# A helical minibinder against a bacterial MPN domain protein

The target is an MPN domain-containing protein from Gammaproteobacteria: MALRILEGRAVSVGPLLSEPDVAGRFFRLRLGTETREHFEVAFLDTRNRLIAVERLFSGSIDGAVIHPRVVVQRALAQNAAAVLLAHNHPSGHCEPSAADRAITLRLKEALALVEVRVLDHFVVAAGRSTSMAQLGDL

The starting binder has 64 residues in three helices: MDLIERWAKRKLREDDPAAELLVDLAEEYLKRYDDEDGEDGRFMKEILRALLEERRRRRRRRRR

The predicted pose of the binder on its target:
């Protein structure tokens, strides 16, 4: 409510979601208390400003299938220049799995076909988050 | 108009060599992920088709 009053030069008052600590807190607030696994994408413009955030897949990671096609379709629909990826582990372990690394690479390669960058992928668990970019996985 | 065609038209730039790089990337993607007959594979082939068409248009414009 009050945050929407800051316009004009306010475009620079908020932290950029491309900053790992800022984006990590953002996704912890969204995913940190979820009891089911969700996969979310934040779509960013050329200035790394948030266009939208969408929860694209839900359910157990073991039963859920992340489809690169869907992520690319939504990035095109949003006219995104870049994305941040995130998902949670209700189990409490925020270390990326081998499967997390594999799907991250596949999404990065798929989005590159349409010139959309993957800036980071956050794994959220137990009130914490792990930036895969900081781990060197991107 | 589908999303891929709209994307291609917005990205049209007369001197941008990106279309040729993107063709190579799309071909490598399709080889790596072996999903030619699934929905993901068909979608990525549509991207490749749009990139090849754009490359052909750019080659025609460069000829005198």

The site spans two helical stretches of the target. Its P68, V72, L76, A110, L113 and V114 form a hydrophobic patch, bordered by the charged R69, R106, E109 and E115. Every structure and every effect on binding described here is predicted by computation, not measured.

The binder's first helix lies against target L76, its second runs past target L113 and E109, and its third faces target P68 and R69. Each variant makes several substitutions in the incumbent, the best binder so far.

## The central patch and its flanks

The first variant changes R to K at position 32, F to Y at position 43 and M to F at position 44. It ranks higher and becomes the incumbent. K32 keeps the salt bridge to target E109, and Y43 keeps its predecessor's contacts with target R69, V72 and Q73. Where M44 meets only target P68, F44 also reaches R69, V72, A110 and L113, bridging both stretches of the site. That broad ring is the likeliest source of the gain, although binder L3 loses target Q73 and binder I47 loosens against target V114.

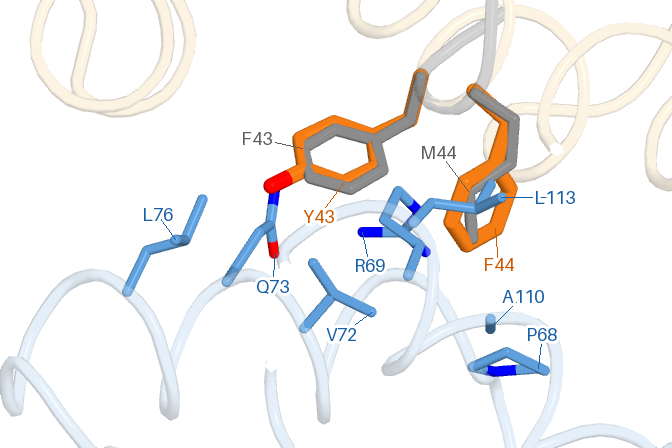
M to F at position 44 and F to Y at position 43 near target P68, R69, V72 and L113, with old side chains gray, new ones orange and target residues blue. Dashes in these pictures mark polar contacts in a single prediction; a bond that most other predictions lack is treated as absent in the text.

Next come I to A at position 4, W to F at position 7 and Y to F at position 29. This variant ranks far lower and cannot be placed reliably on the target. It removes the groups through which W7 hydrogen bonds to the backbone of target V114 and Y29 to target R106, and it shortens I4, which grazes target L76. Their shares in the loss cannot be separated.

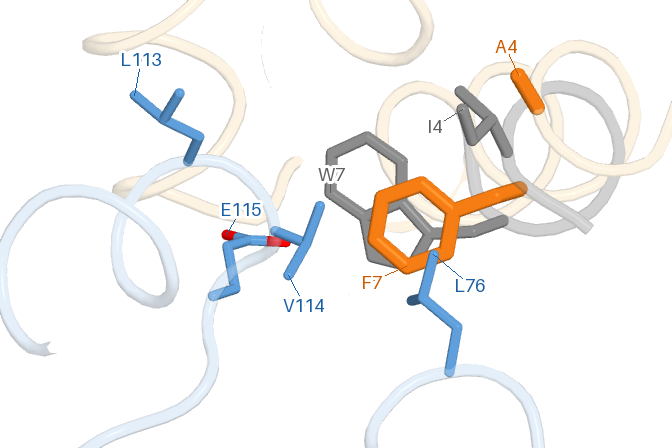
W to F at position 7 and I to A at position 4, overlaid on the earlier pose near target L76 and V114.

Changing R to A at position 6 and A to V at position 26 is predicted to diminish binding. Position 6 has no lasting contact either way, and valine meets target L113 just as alanine does. Binder W7 loses its hydrogen bond to target V114, which may reflect a small shift in the helices.

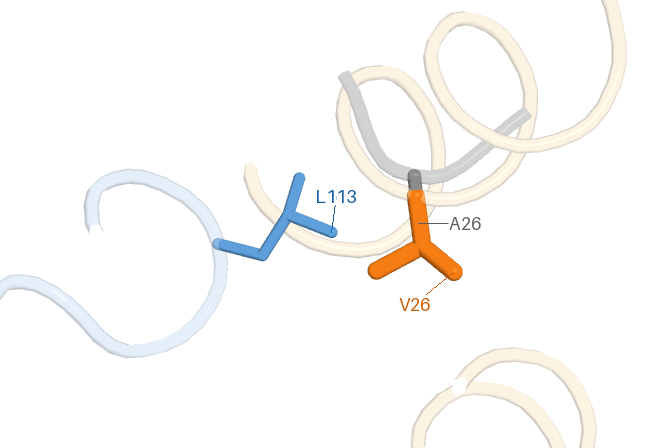
A to V at position 26 beside target L113.

With Y to F at position 33, E to D at position 39 and F to I at position 44, the design ranks far lower, and its placement is uncertain. Phenylalanine lacks the hydroxyl that Y33 offers target E109, aspartate has less reach toward target R69, and isoleucine probably covers less of the central patch than the ring does.

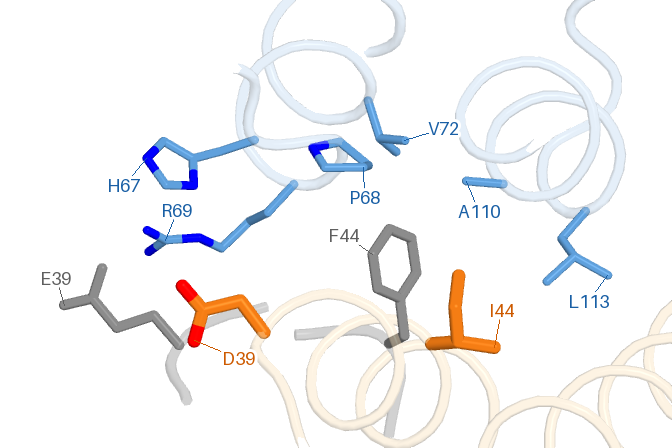
F to I at position 44 and E to D at position 39 near target P68, R69, V72 and L113.

L to M at position 25, K to S at position 32 and D to Q at position 40 together are predicted to diminish binding sharply. No dependable complex emerges. In the incumbent, L25 only brushes target L113, but K32 pairs with target E109, and D40 holds target R69 by both a salt bridge and a backbone hydrogen bond. Neutralizing these charges is the likely cost.

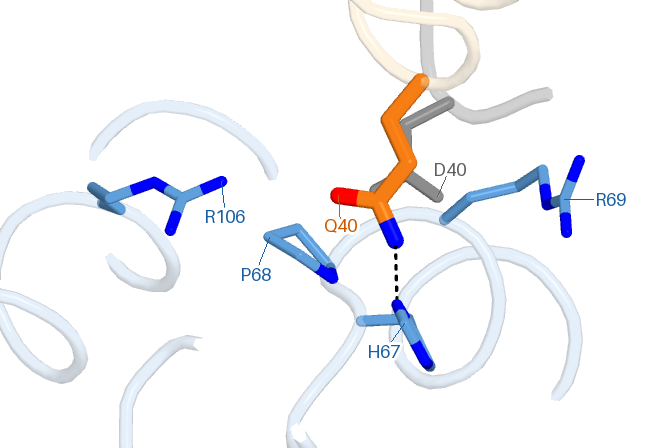
D to Q at position 40 near target H67, P68 and R69.

Another variant takes W to V at position 7, R to Y at position 10 and Y to Q at position 33. It ranks far lower, with no clear docking arrangement. R10 is marginal, just reaching target N79. The larger losses are probably the aromatic surfaces of W7, over target L76, V114 and E115, and of Y33, over target R106 and E109.

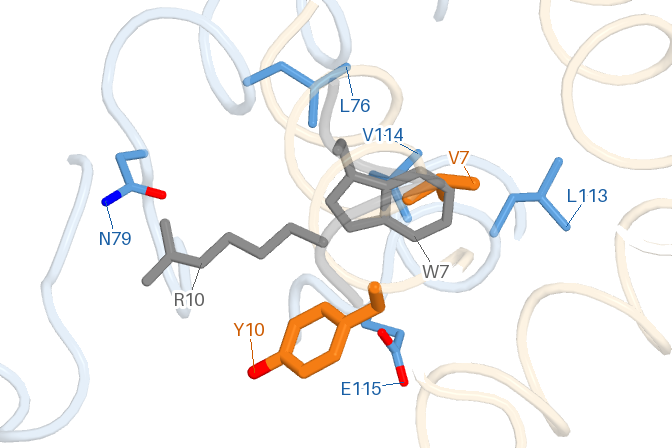
W to V at position 7 and R to Y at position 10, overlaid on the earlier pose near target L76, N79 and V114.

Substituting L to H at position 22, A to E at position 26 and F to Y at position 44 also ranks far lower and leaves the binding mode unresolved. All three original side chains touch target L113. Surrounding that leucine with an imidazole, a carboxylate and a hydroxyl would plausibly strip water from polar groups without giving them new partners.

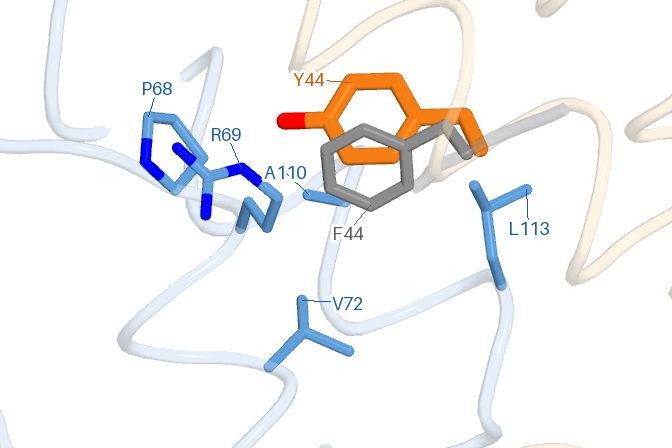
F to Y at position 44 among target P68, V72, A110 and L113.

## The edge around target L113 and E115

The combination of I to S at position 4, L to F at position 25 and E to P at position 39 ranks far lower, with no trustworthy placement. I4 and L25 make only glancing contacts, with target L76 and L113 respectively. Proline cannot replace the salt bridge from E39 to target R69 and may distort the third helix, making it the leading suspect.

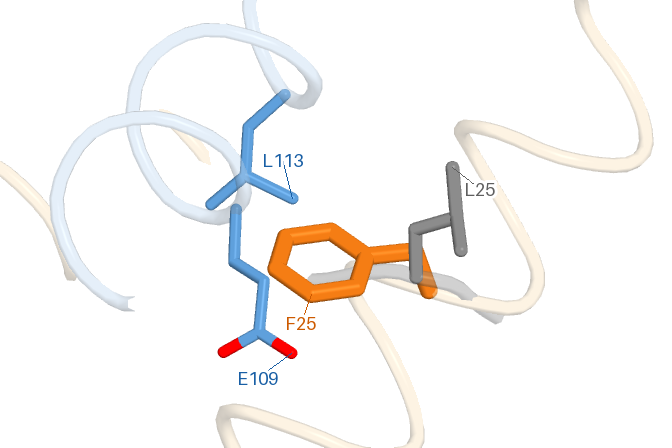
L to F at position 25, overlaid on the earlier pose near target E109 and L113.

D to T at position 2, W to F at position 7 and L to M at position 25 are predicted to boost binding, and all three carry forward. Position 2 stays out of the interface. F7 gives up the hydrogen bond but still rests against target L76 and V114, so the tryptophan is dispensable here. Flexible M25 settles against target A112, a new contact that may explain the gain. The substitutions at 7 and 25 each appear earlier in a variant that ranks far lower, so a poor combination does not condemn all its members.

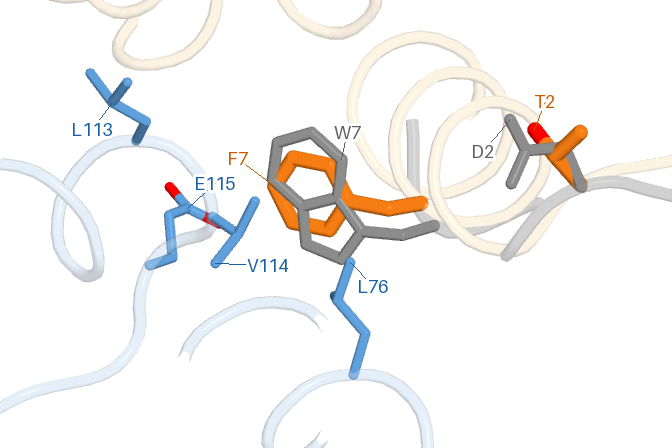
W to F at position 7 and D to T at position 2, with target L76, V114 and E115.

The next variant carries D to L at position 16, A to V at position 26 and I to L at position 47. It ranks higher and takes over as incumbent. Replacing D16 removes a negative charge near target E115, presumably easing repulsion. V26 stays against target L113, and position 47 shifts its light contact from target V72 and V114 to that same leucine. Elsewhere, binder I4 gains target L76 and binder D40 gains target H67, while binder L22 loses target E115. Since V26 also occurs in a lower-ranking variant, charge relief is the more persuasive explanation.

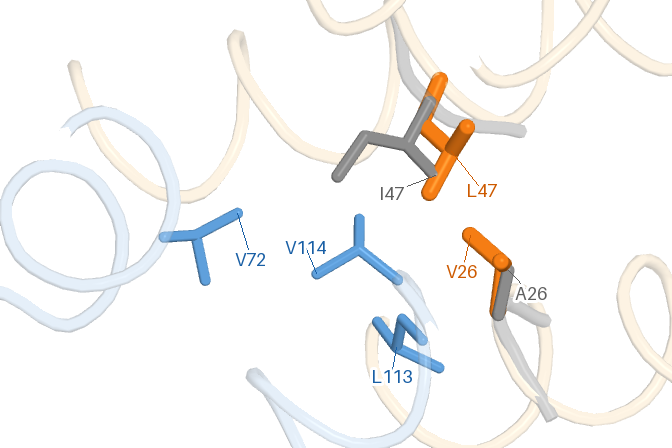
A to V at position 26 and I to L at position 47 near target V72, L113 and V114.

## The charged rim and the surface beyond it

M to P at position 25, Y to L at position 33 and E to D at position 39 give a variant that ranks far lower and finds no convincing fit. Proline probably disrupts the second helix where M25 meets target A112 and L113. Leucine cannot make the hydrogen bond from Y33 to target E109, and the acid facing target R69 is again shortened.

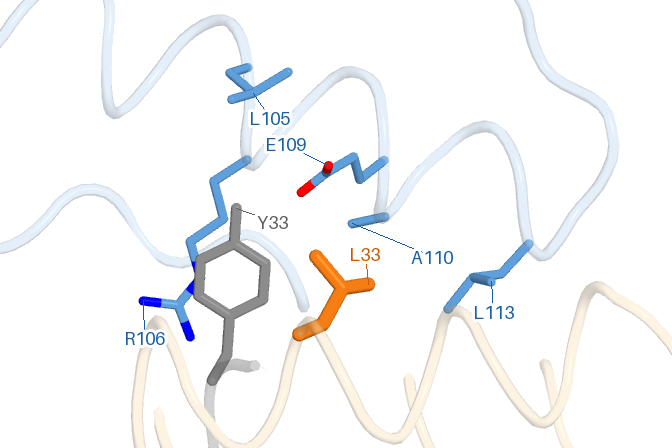
Y to L at position 33, overlaid on the earlier pose near target R106 and E109.

With L to R at position 21 and G to K at position 41, the design ranks higher and becomes the incumbent. Neither position engages the target steadily, before or after. Binder L22 regains target E115, while binder I4, F7 and Y29 lose packing against target L76, E115 and R106 respectively. These contacts do not explain the gain. Replacing a helical glycine may steady the binder's own fold.

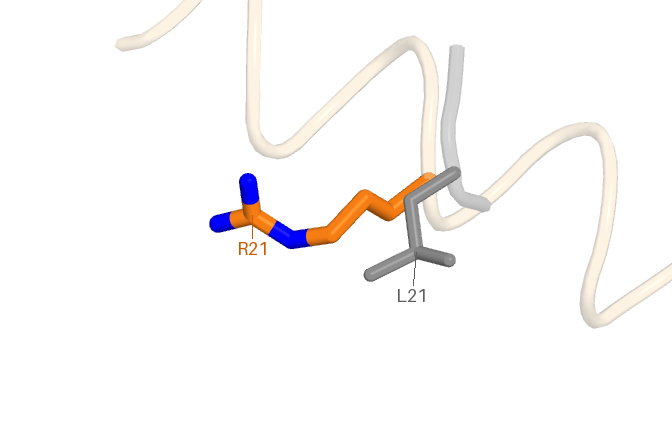
L to R at position 21, with no target residue near enough to draw.

Changing A to G at position 18, E to K at position 39 and L to G at position 47 is expected to diminish binding greatly, and the complex is poorly defined. Lysine turns the salt bridge with target R69 into a likely repulsion. The glycines may loosen their helices, and they remove both the contact of L47 with target L113 and the faint one of A18 with target E115.

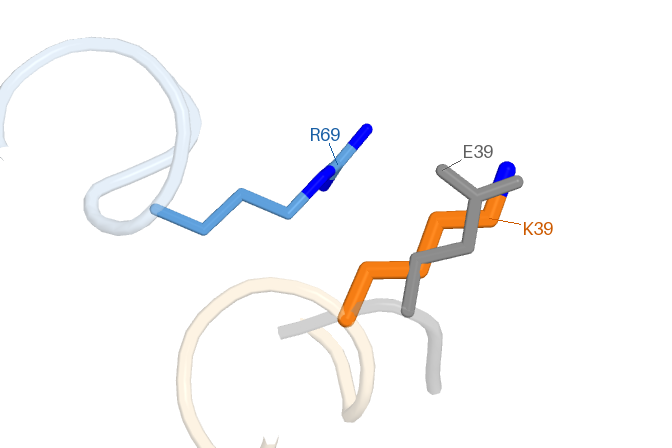
E to K at position 39, overlaid on the earlier pose beside target R69.

A variant with L to G at position 3, L to M at position 22 and Y to F at position 43 ranks lower. G3 scarcely reaches target L76, whereas leucine covers both it and target A77. M22 keeps target E115 but lets go of target L113. F43 has the same partners as Y43, so the thinner hydrophobic cover at 3 and 22 is the more evident cause.

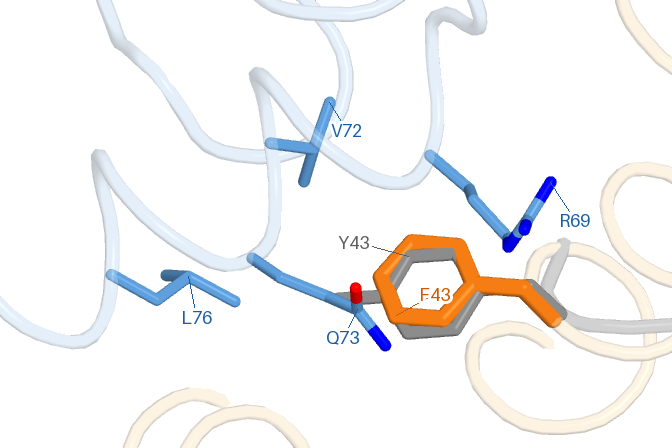
Y to F at position 43 beside target R69, V72 and Q73.

P to R at position 17, D to G at position 35 and R to E at position 58 together rank far lower. None of these positions holds a stable target contact in either design, yet the binder docks differently. Direct contacts offer no explanation, though changes in the second helix and the following loop could alter how the helices are presented.

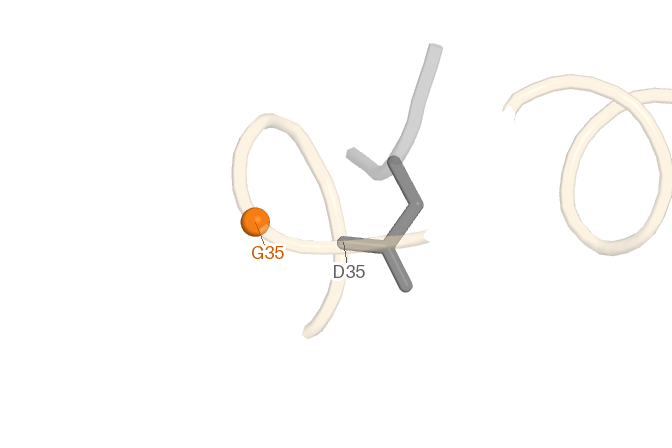
D to G at position 35, with the old binder overlaid on the new pose and no target residue near enough to draw.

## Beside target R106 and E109

Substituting L to V at position 3, K to R at position 11 and Y to F at position 29 is predicted to diminish binding severely. V3 keeps target L76 but loses target A77, and R11 preserves the salt bridge that K11 makes with target E115. F29 still lies against target E109, A110 and L113 but cannot hydrogen bond to target R106. Binder Y33 also loses its hold on target R106 and E109, so this edge appears to come loose.

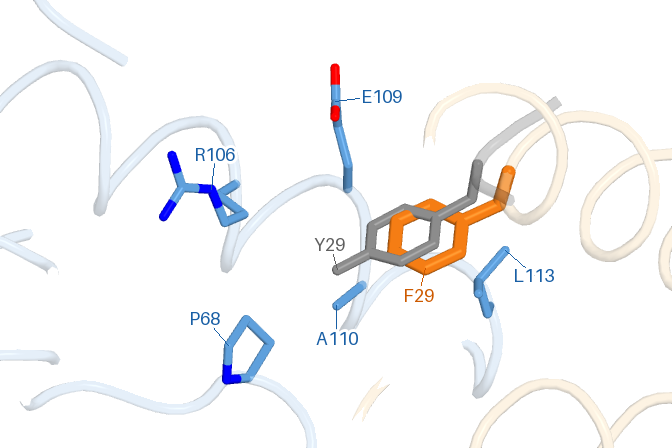
Y to F at position 29 near target R106, E109, A110 and L113.

Pairing Y to F at position 29 with K to E at position 31 ranks lower. Position 31 has no regular target partner. F29 again keeps the ring contacts and loses the bond to target R106, and binder L22 slips off target E115. Y33 holds this time, which may explain the smaller drop. Every variant with F29 ranks below its incumbent, suggesting that the hydroxyl matters, although it is never removed alone.

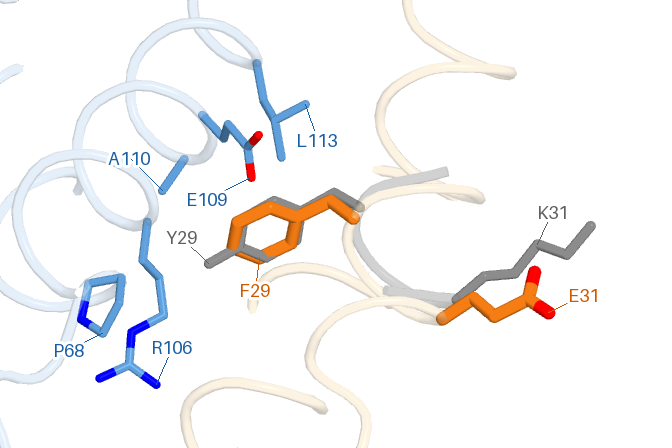
Y to F at position 29 and K to E at position 31, with target R106, E109 and L113.

## What the site asks of a binder

The best design is the incumbent formed by adding R21 and K41: MTLIERFAKRKLREDLPAAERLVDMVEEYLKKYDDEDGEDKRYFKELLRALLEERRRRRRRRRR

It also carries T2, F7, L16, M25, V26, K32, Y43, F44 and L47. It ranks far higher than the start, and its interface is predicted with confidence.

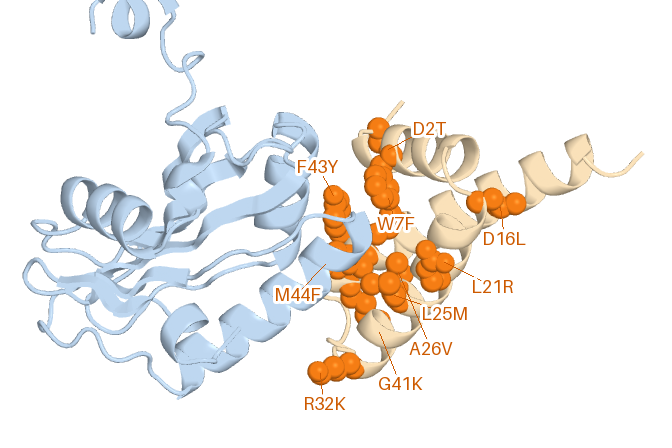
The final complex, with the target pale blue, the binder pale orange and side chains that differ from the start as orange spheres.

The predictions favor a continuous hydrophobic face over the target's central patch, though each position's role is inferred from grouped substitutions. Phenylalanine at binder position 44 spans the middle, with an aromatic ring at 43 against target V72 and Q73. Nonpolar side chains at 22, 26 and 47 surround target L113, methionine at 25 reaches target A112, and leucine at 3 and an aromatic at 7 cover target L76.

Around that face, they favor matched polar partners: binder E39 and D40 for target R69, tyrosines at 29 and 33 for target R106 and E109, and positive side chains at 32 and 11 for target E109 and E115. They disfavor polar groups crowding target L113, an acid near target E115, loss of the hydroxyl at 29 or 33, shortening or removing the acids facing target R69, and new prolines or glycines within the binder's helices.